Binder replacements against thioredoxin-dependent peroxiredoxin

The target is thioredoxin-dependent peroxiredoxin: MVEVGKKAPDFVLPDADGRQVSLSDFLGKNVVLYFYPKDNTPGCTKEAVAFRDSIKTIEDKNAVVIGISLDDEASHRKFIEKYSLPFVLLSDKEAKVSTEYGVYKEKNMYGKKKMGIERSTFIIDSKGIVRKIFRKVKVDGHVDQVLKALDEIKEGV

The starting minibinder is: NRNDLYYAYMNRLGALFHKQKVPEGRRKRYRDEYVRLFRRYEAGKITEAELEREARRILRRVQ

Structure prediction before any mutation:
């Protein structure tokens, strides 16, 4: 189970170009690891654009943004291109990493139970330790919550 | 770390594309150019210093 104060589980997933990327590739930087339901939907687009518009401030806090969804590489490539997203999107097509992070859950969709990603964000420090978990994220105001959590990493050490 | 280096420039490109309102066709060409450049570095055909020099040249052309 992923918990605050514990090492975030490592993984290897392909980016939009098929490049294999691990969480441990970013040791030495804080990581904003966010999981979202699906490319090119209104809420997911709003979230990605909000991270894009704050990317300089996030980078100034020694952080990178990594987004994970079940969409394939081609879908991520189109999403990045359409909105000029200046961060990493990784494809978890079999929901393996999403399951390990506890965000791939049964959801009630139109009276039927289906598996899907619950919008979530994990703040991981430069040593790979989980410092904050946001579950059932509402997009409005979320990036400000992330920026505050990043500030608290350096002060709470 | 090769991925950390890769994304240092790829993410800068993405930020510039947004800031400079670069048209989609041009964004694709610059990104593809950078991907080919980085693959040459990974294959040992160019040095890290040459990679960074050429990546910065790409960034300048976007601006």
């Amino acid at each position: 189970m992923v918990e605050v104060g514990k090492k975030a589980p490592d993984f290897v997933l392909p980016d939009a170009d098929g490049r294999q990327v691990s969480l441990s590739d970013f040791l030495g930087k804080n990581v904003v690891l966010y999981f979202y339901p699906k490319d090119n939907t209104p809420g997911c687009t709003k979230e990605a654009v909000a991270f894009r518009d704050s990317i300089k401030t996030i980078e100034d806090k020694n952080a990178v943004v990594i987004g994970i969804s079940l969409d394939d590489e081609a879908s991520h490539r189109k999403f990045i291109e359409k909105y000029s997203l200046p961060f990493v999107l990784l494809s978890d097509k079999e929901a393996k990493v999403s399951t390990e992070y506890g965000v791939y859950k049964e959801k009630n969709m139109y009276g039927k139970k289906k598996m899907g990603i619950e919008r979530s964000t994990f703040i991981i420090d430069s040593k790979g330790i989980v410092r904050k978990i946001f579950r059932k994220v509402k997009v409005d105001g979320h990036v400000d919550q992330v920026l505050k959590a990043l500030d608290e990493i350096k002060e709470g050490v | 770390n090769r991925n950390d280096l890769y994304y240092a420039y790829m993410n800068r490109l993405g930020a510039l594309f947004h800031k400079q309102k670069v048209p989609e066709g041009r964004r694709k060409r610059y990104r593809d150019e950078y991907v080919r450049l980085f693959r040459r570095y990974e294959a040992g055909k160019i040095t890290e210093a040459e990679l960074e020099r050429e990546a910065r040249r790409i960034l300048r052309r976007v601006q």

All structures and binding effects here are computed predictions, not experimental measurements.

Binder Tyr6 hydrogen-bonds to target Asp17 and rests against target Arg19. So if I introduce Y6D, does binding go down?

Prediction: Yes, it drops far below that of the parent, meaning the best design so far, on which each replacement is made. No reliable bound arrangement emerges. Aspartate probably fails to replace the ring's packing, and may also repel target Asp17.

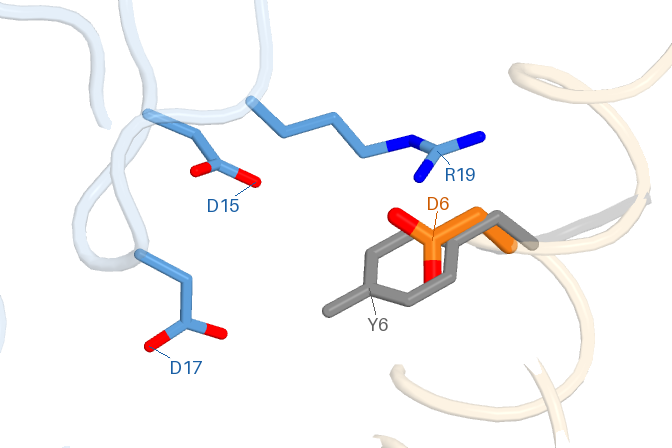
Y6D laid onto the parent's pose, with the old side chain gray, the new one orange, and target Asp15, Asp17 and Arg19 blue. Throughout, dashed lines are the polar contacts of just the one model drawn; some don't hold up in repeat predictions, and the text doesn't count them.

Binder Glu42, on the second helix, forms a salt bridge with target Arg19. How would you summarise the binding consequence of E42Y?

Prediction: Greatly reduced binding, so the parent stays. The design has no convincing placement on the target, which suggests that the charge pair, impossible for neutral tyrosine, helps anchor this helix.

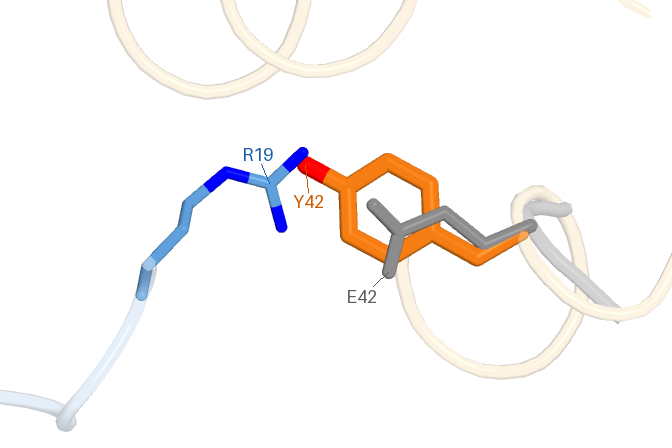
E42Y laid onto the parent's pose, beside target Arg19.

Binder Asn3 hydrogen-bonds to the target's Arg19, Asp25 and Gln20 backbone, and also presses against Asp25. Does N3L make the binder stick better?

Prediction: No, it makes binding worse, and the parent is retained. Leucine lies against target Arg19 and Asp25 without hydrogen bonds, and the binder shifts. Similar size apparently cannot make up for the missing amide in this polar patch.

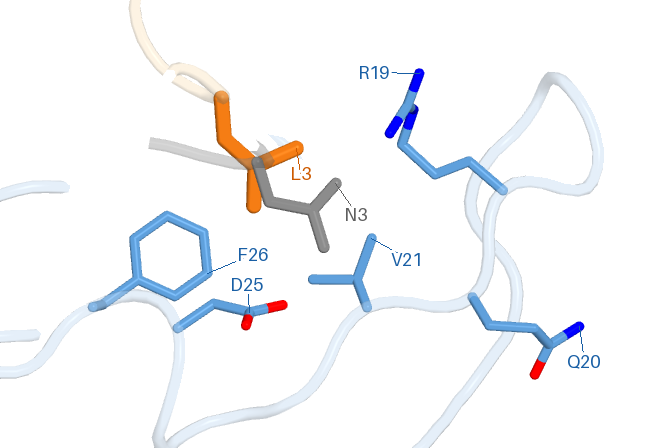
N3L among target Arg19, Gln20 and Asp25.

Binder His18 leans on target Arg52 and hydrogen-bonds to it. Is the interaction likely to be reinforced by H18D?

Prediction: No, it is likely to be severely undermined, and histidine stays. No dependable complex is obtained. An acid might seem a natural partner for arginine, but it lacks the ring's surface and may be repelled by neighbouring target Asp53.

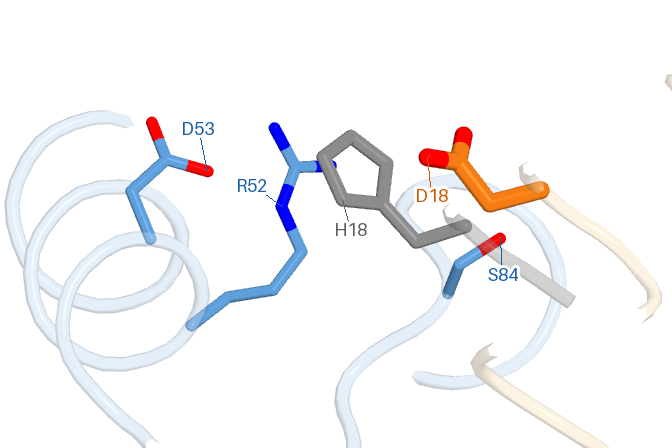
H18D with target Arg52, Asp53 and Ser84.

Binder Tyr7 hydrogen-bonds to target Asp15 and nestles against it and target Phe26 and Val88. Could you tell me whether Y7H improves affinity?

Prediction: No, expected affinity drops sharply, so tyrosine remains. Histidine keeps the bond to target Asp15 and touches target Val21 and Val88, but no longer packs against Asp15 or Phe26. Since the hydrogen bond survives, the coverage of the larger ring probably matters.

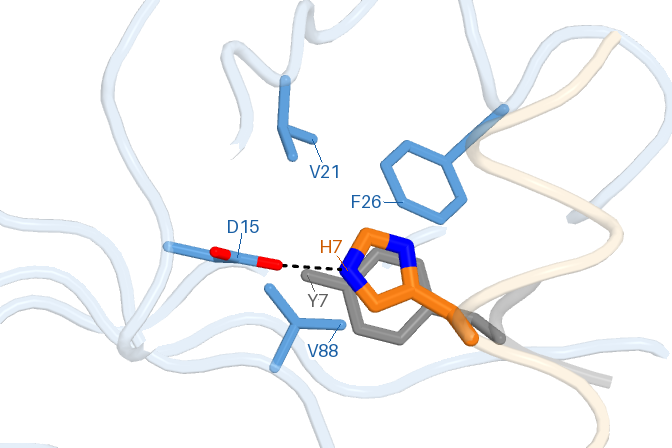
Y7H with target Asp15, Val21, Phe26 and Val88.

Binder Asn11 sits against target Pro86. Would you be able to tell me whether N11M damages the interface?

Prediction: No, binding likely holds, though the replacement is not carried forward. Methionine reaches target Ile55, Glu59 and Val64 instead of Pro86, apparently trading one patch for another of similar value.

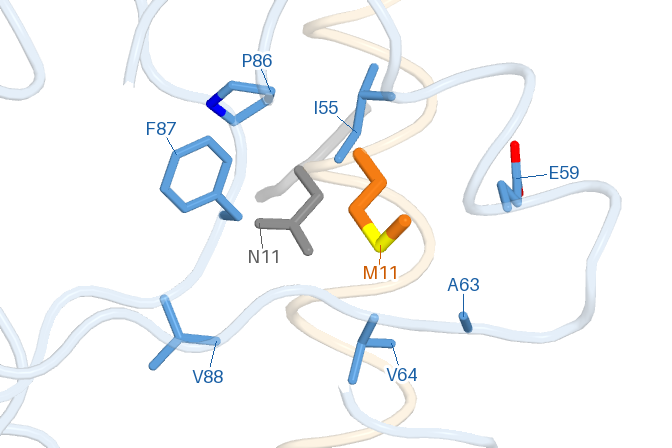
N11M with target Ile55, Glu59, Val64 and Pro86.

Binder Arg2 only grazes target Arg19. So if I introduce R2Y, does binding go down?

Prediction: Yes, it drops steeply, and the parent stands. Tyrosine makes the same faint contact, but binder Arg27 loses its hydrogen bond to the target's Glu81 backbone, and binder Arg31 its salt bridge with target Asp17. These distant losses may contribute, although the local contacts do not explain the result.

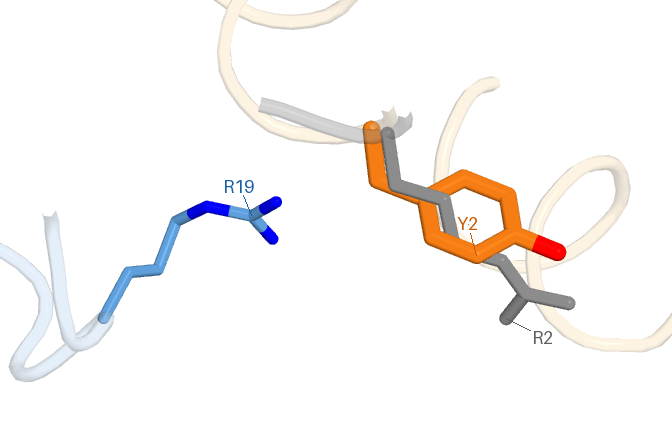
R2Y beside target Arg19.

Binder Asp4, early in the first helix, makes a salt bridge with target Lys29. What is the binding consequence of D4M?

Prediction: Enhanced binding, and this design becomes the parent. Methionine settles against target Phe26, which binder Tyr7 stops touching. A flexible nonpolar chain on an aromatic ring may be worth more than a salt bridge that competes with water.

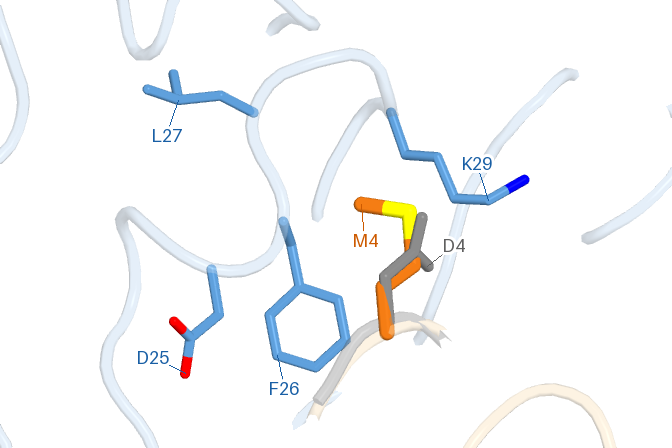
D4M with target Asp25, Phe26, Leu27 and Lys29.

In this parent, binder Arg31 pairs with target Glu81 but lies near the positive charge of target Arg77. I would appreciate your view: does R31Y make the binder stick better?

Prediction: Yes, it improves modelled binding, and R31Y joins D4M in the parent. Tyrosine lies across target Ile80 and Glu81, and binder Glu24 gains contact with target Lys82. Exchanging repulsion for packing probably helps, even though binder Asp32 now approaches the similarly charged target Glu81.

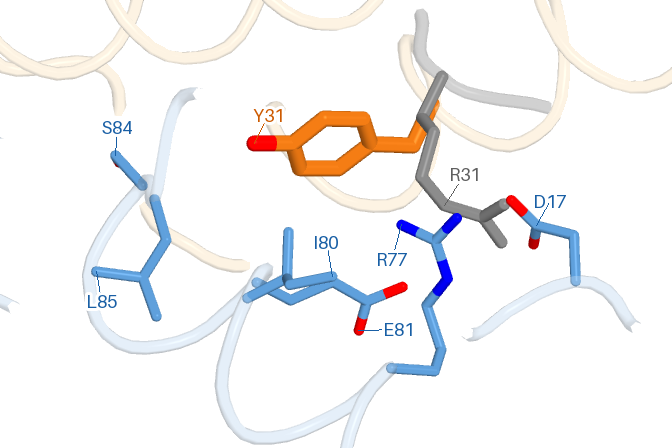
R31Y with target Arg77, Ile80 and Glu81.

Binder His18 now rests on target Arg52 and hydrogen-bonds to target Asp53. Is H18N likely to reinforce the interaction?

Prediction: No, it likely undermines it, and the parent is unchanged. Asparagine bonds to the backbone of target Arg52, the binder moves, and binder Tyr6 loses its hydrogen bond to target Asp17. As with aspartate, a smaller polar group seems unable to seat the helix as the ring does.

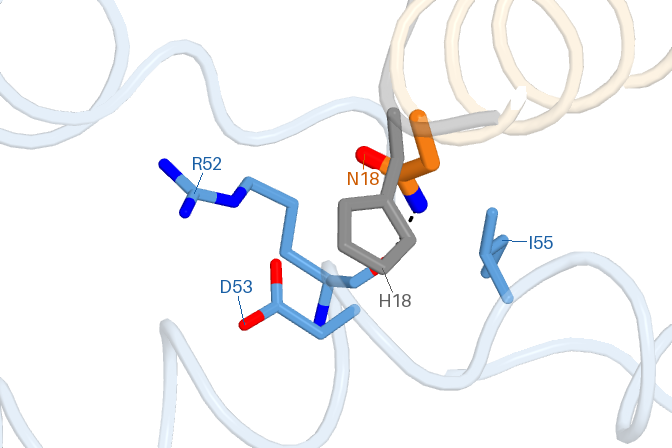
H18N with target Arg52, Asp53 and Ile55, the parent laid onto the new pose.

Binder Phe17 makes only glancing contact with target Ser84. I'd be obliged for an opinion: does F17M improve affinity?

Prediction: Yes, computed affinity improves, and F17M is carried into the parent. Methionine itself hardly reaches target Ser84, but binder Ala15 now meets target Pro86, and binder His18 adds a hydrogen bond to target Arg52. The benefit looks indirect, perhaps because a more flexible side chain lets the helix settle.

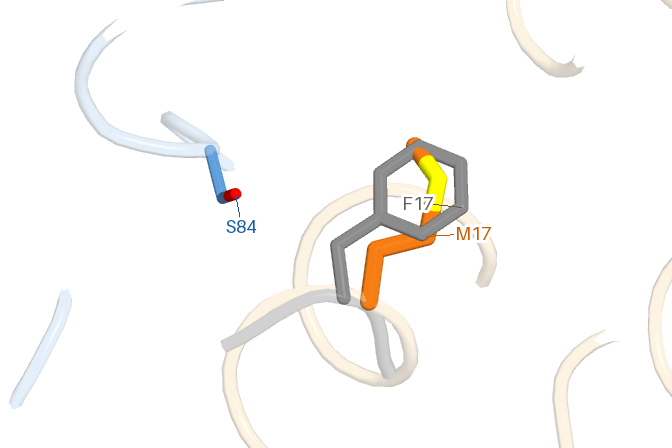
F17M beside target Ser84.

Binder Tyr6 still bonds to target Asp17 and lies along target Arg19. Can you tell me whether Y6Q damages the interface?

Prediction: Yes, binding likely suffers badly, and tyrosine is kept. No trustworthy binding position is found. Glutamine is neutral and can hydrogen-bond, so the missing aromatic ring is the likely problem it shares with aspartate.

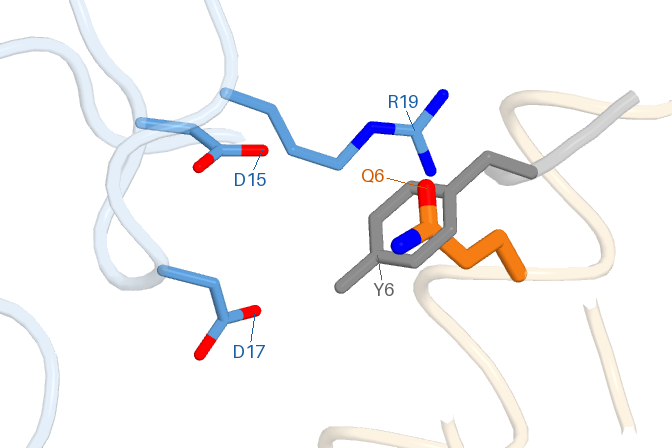
Y6Q with target Asp15, Asp17 and Arg19.

Binder Asn1, just ahead of the first helix, hydrogen-bonds to the backbone of target Asp25. So if I introduce N1M, does binding go down?

Prediction: Yes, it drops a long way, and the replacement is set aside. Methionine touches target Asp25 without that bond, while binder Ala15 leaves target Pro86 and binder Arg39 loses its bond to the target's Asp17 backbone. The polar link may help hold the whole binder in register.

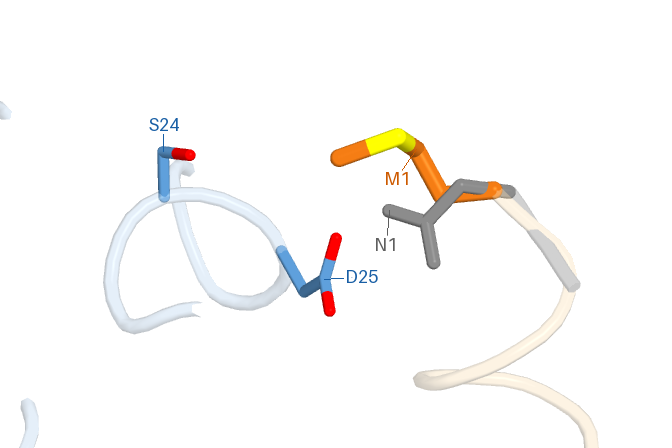
N1M with target Ser24 and Asp25.

Binder Asn3 retains its hydrogen bonds to the target's Arg19, Asp25 and Gln20 backbone. How would you sum up the effect of N3Y on binding?

Prediction: Much reduced binding, so asparagine stays. Tyrosine bonds only to target Asp25 and presses on it and target Phe26. The binder is displaced, losing contacts with target Pro86 and the bond from its His18 to target Arg52. Like leucine, tyrosine appears unable to reproduce the amide's network, and its bulk may add to the cost.

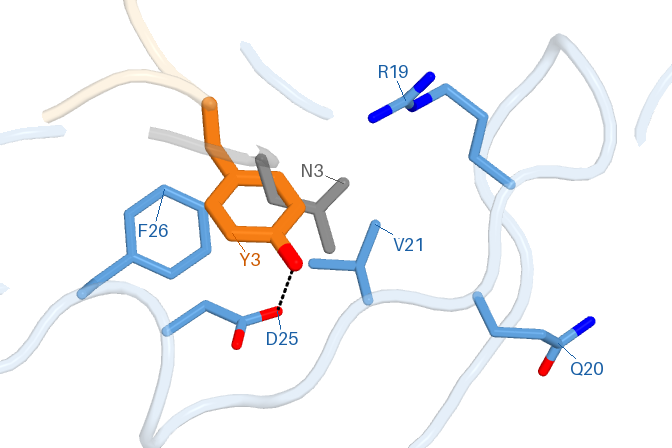
N3Y with target Arg19, Gln20, Asp25 and Phe26.

Binder Gly14 just brushes target Ser84 and Pro86. In your view, does G14L make the binder stick better?

Prediction: No, binding stays roughly where it was, and the parent keeps glycine. Leucine contacts target Ile80, Ser84, Leu85 and Pro86, and its backbone hydrogen-bonds to Ser84. However, binder Tyr31 leaves target Ile80 and Glu81 for target Asp17, and binder Arg27 loses its bond to target Ser84. Gains and losses seem to cancel.

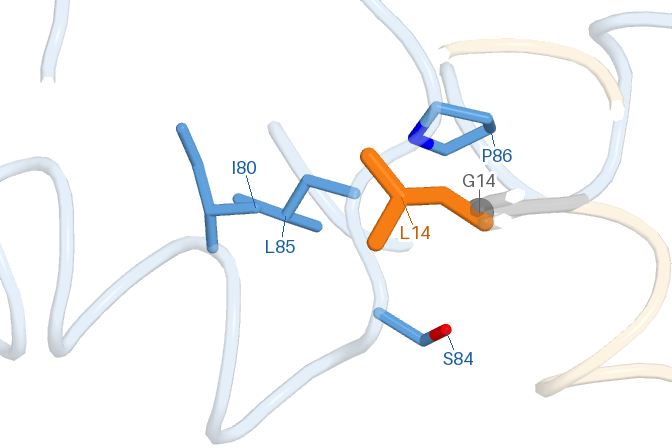
G14L with target Ile80, Ser84, Leu85 and Pro86.

Binder Tyr6 spans target Asp17 and Arg19, bonding to one and resting on the other. Is the interaction likely to be reinforced by Y6G?

Prediction: No, it is likely to be heavily undermined, and the parent remains. Glycine makes no lasting target contact, and binder Asn3 loses its bonds to target Gln20 and Asp25. Together with aspartate and glutamine, this points to a need for the ring, and glycine may also loosen the helix.

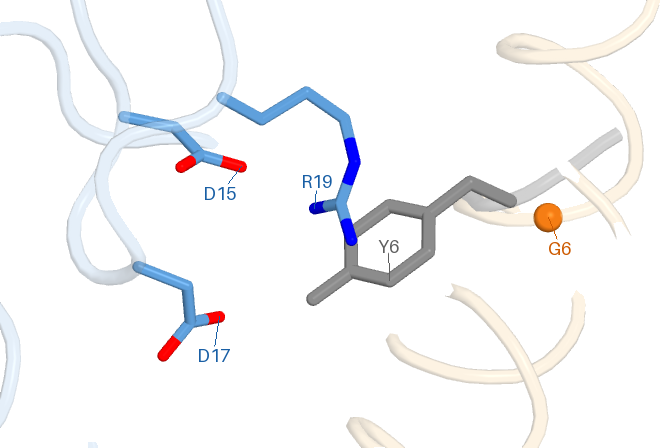
Y6G with target Asp15, Asp17 and Arg19.

Binder Tyr31 covers target Ile80 and Glu81. Would you be able to say whether Y31M damages the interface?

Prediction: No, binding likely holds, and the parent keeps tyrosine. Methionine lies against target Arg77 and Ile80, with some contacts exchanged elsewhere. An uncharged side chain that reaches target Ile80 seems sufficient, whether aromatic or not.

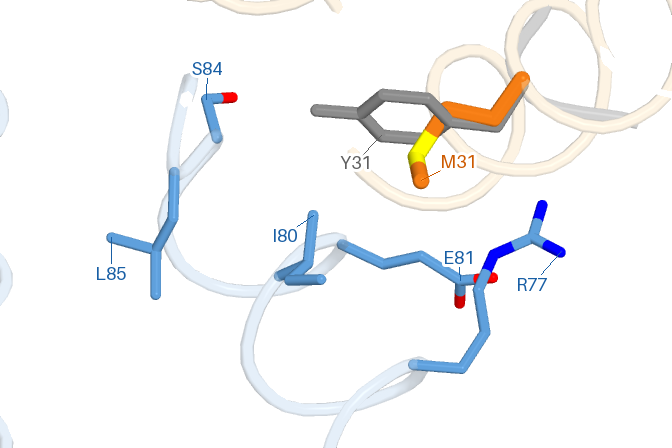
Y31M with target Arg77, Ile80 and Glu81.

The best design overall is D4M+R31Y+F17M, predicted to bind far better than the starting minibinder: NRNMLYYAYMNRLGALMHKQKVPEGRRKRYYDEYVRLFRRYEAGKITEAELEREARRILRRVQ

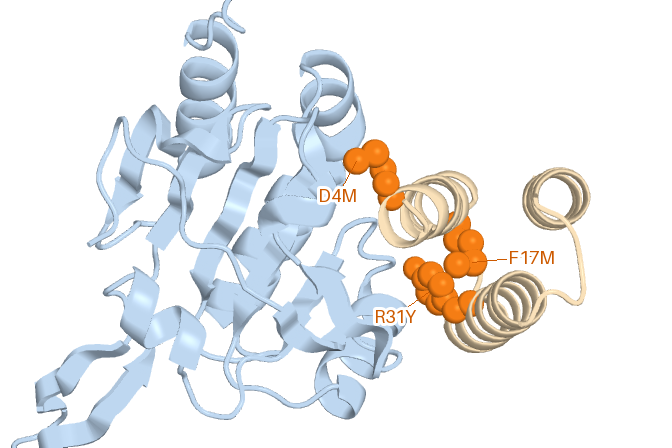
The whole final complex, with the target pale blue, the binder pale orange and the side chains of D4M+R31Y+F17M as orange spheres.

What does this target want from a binder?

At the start of the binder and along its first helix, the predictions favor small amides at Asn1 and Asn3, bonding around target Asp25, and rings at Tyr6, Tyr7 and His18 that combine packing with hydrogen bonds. Binder Tyr6 serves target Asp17 and Arg19, binder Tyr7 target Asp15 and Val88, and binder His18 target Arg52 and Asp53. On the second helix, they favor an acid at position 42, opposite target Arg19.

They also favor methionine at binder position 4 against target Phe26, tyrosine or methionine at 31 against target Ile80, and methionine over phenylalanine at 17. They argue against shrinking or removing the rings at 6, 7 and 18, exchanging the polar anchors for hydrophobic bulk, putting positive charge beside target Arg77, or replacing binder Arg2 with tyrosine, peripheral as it looks. Larger nonpolar side chains at binder positions 11 and 14 rearrange contacts without a predicted gain in binding.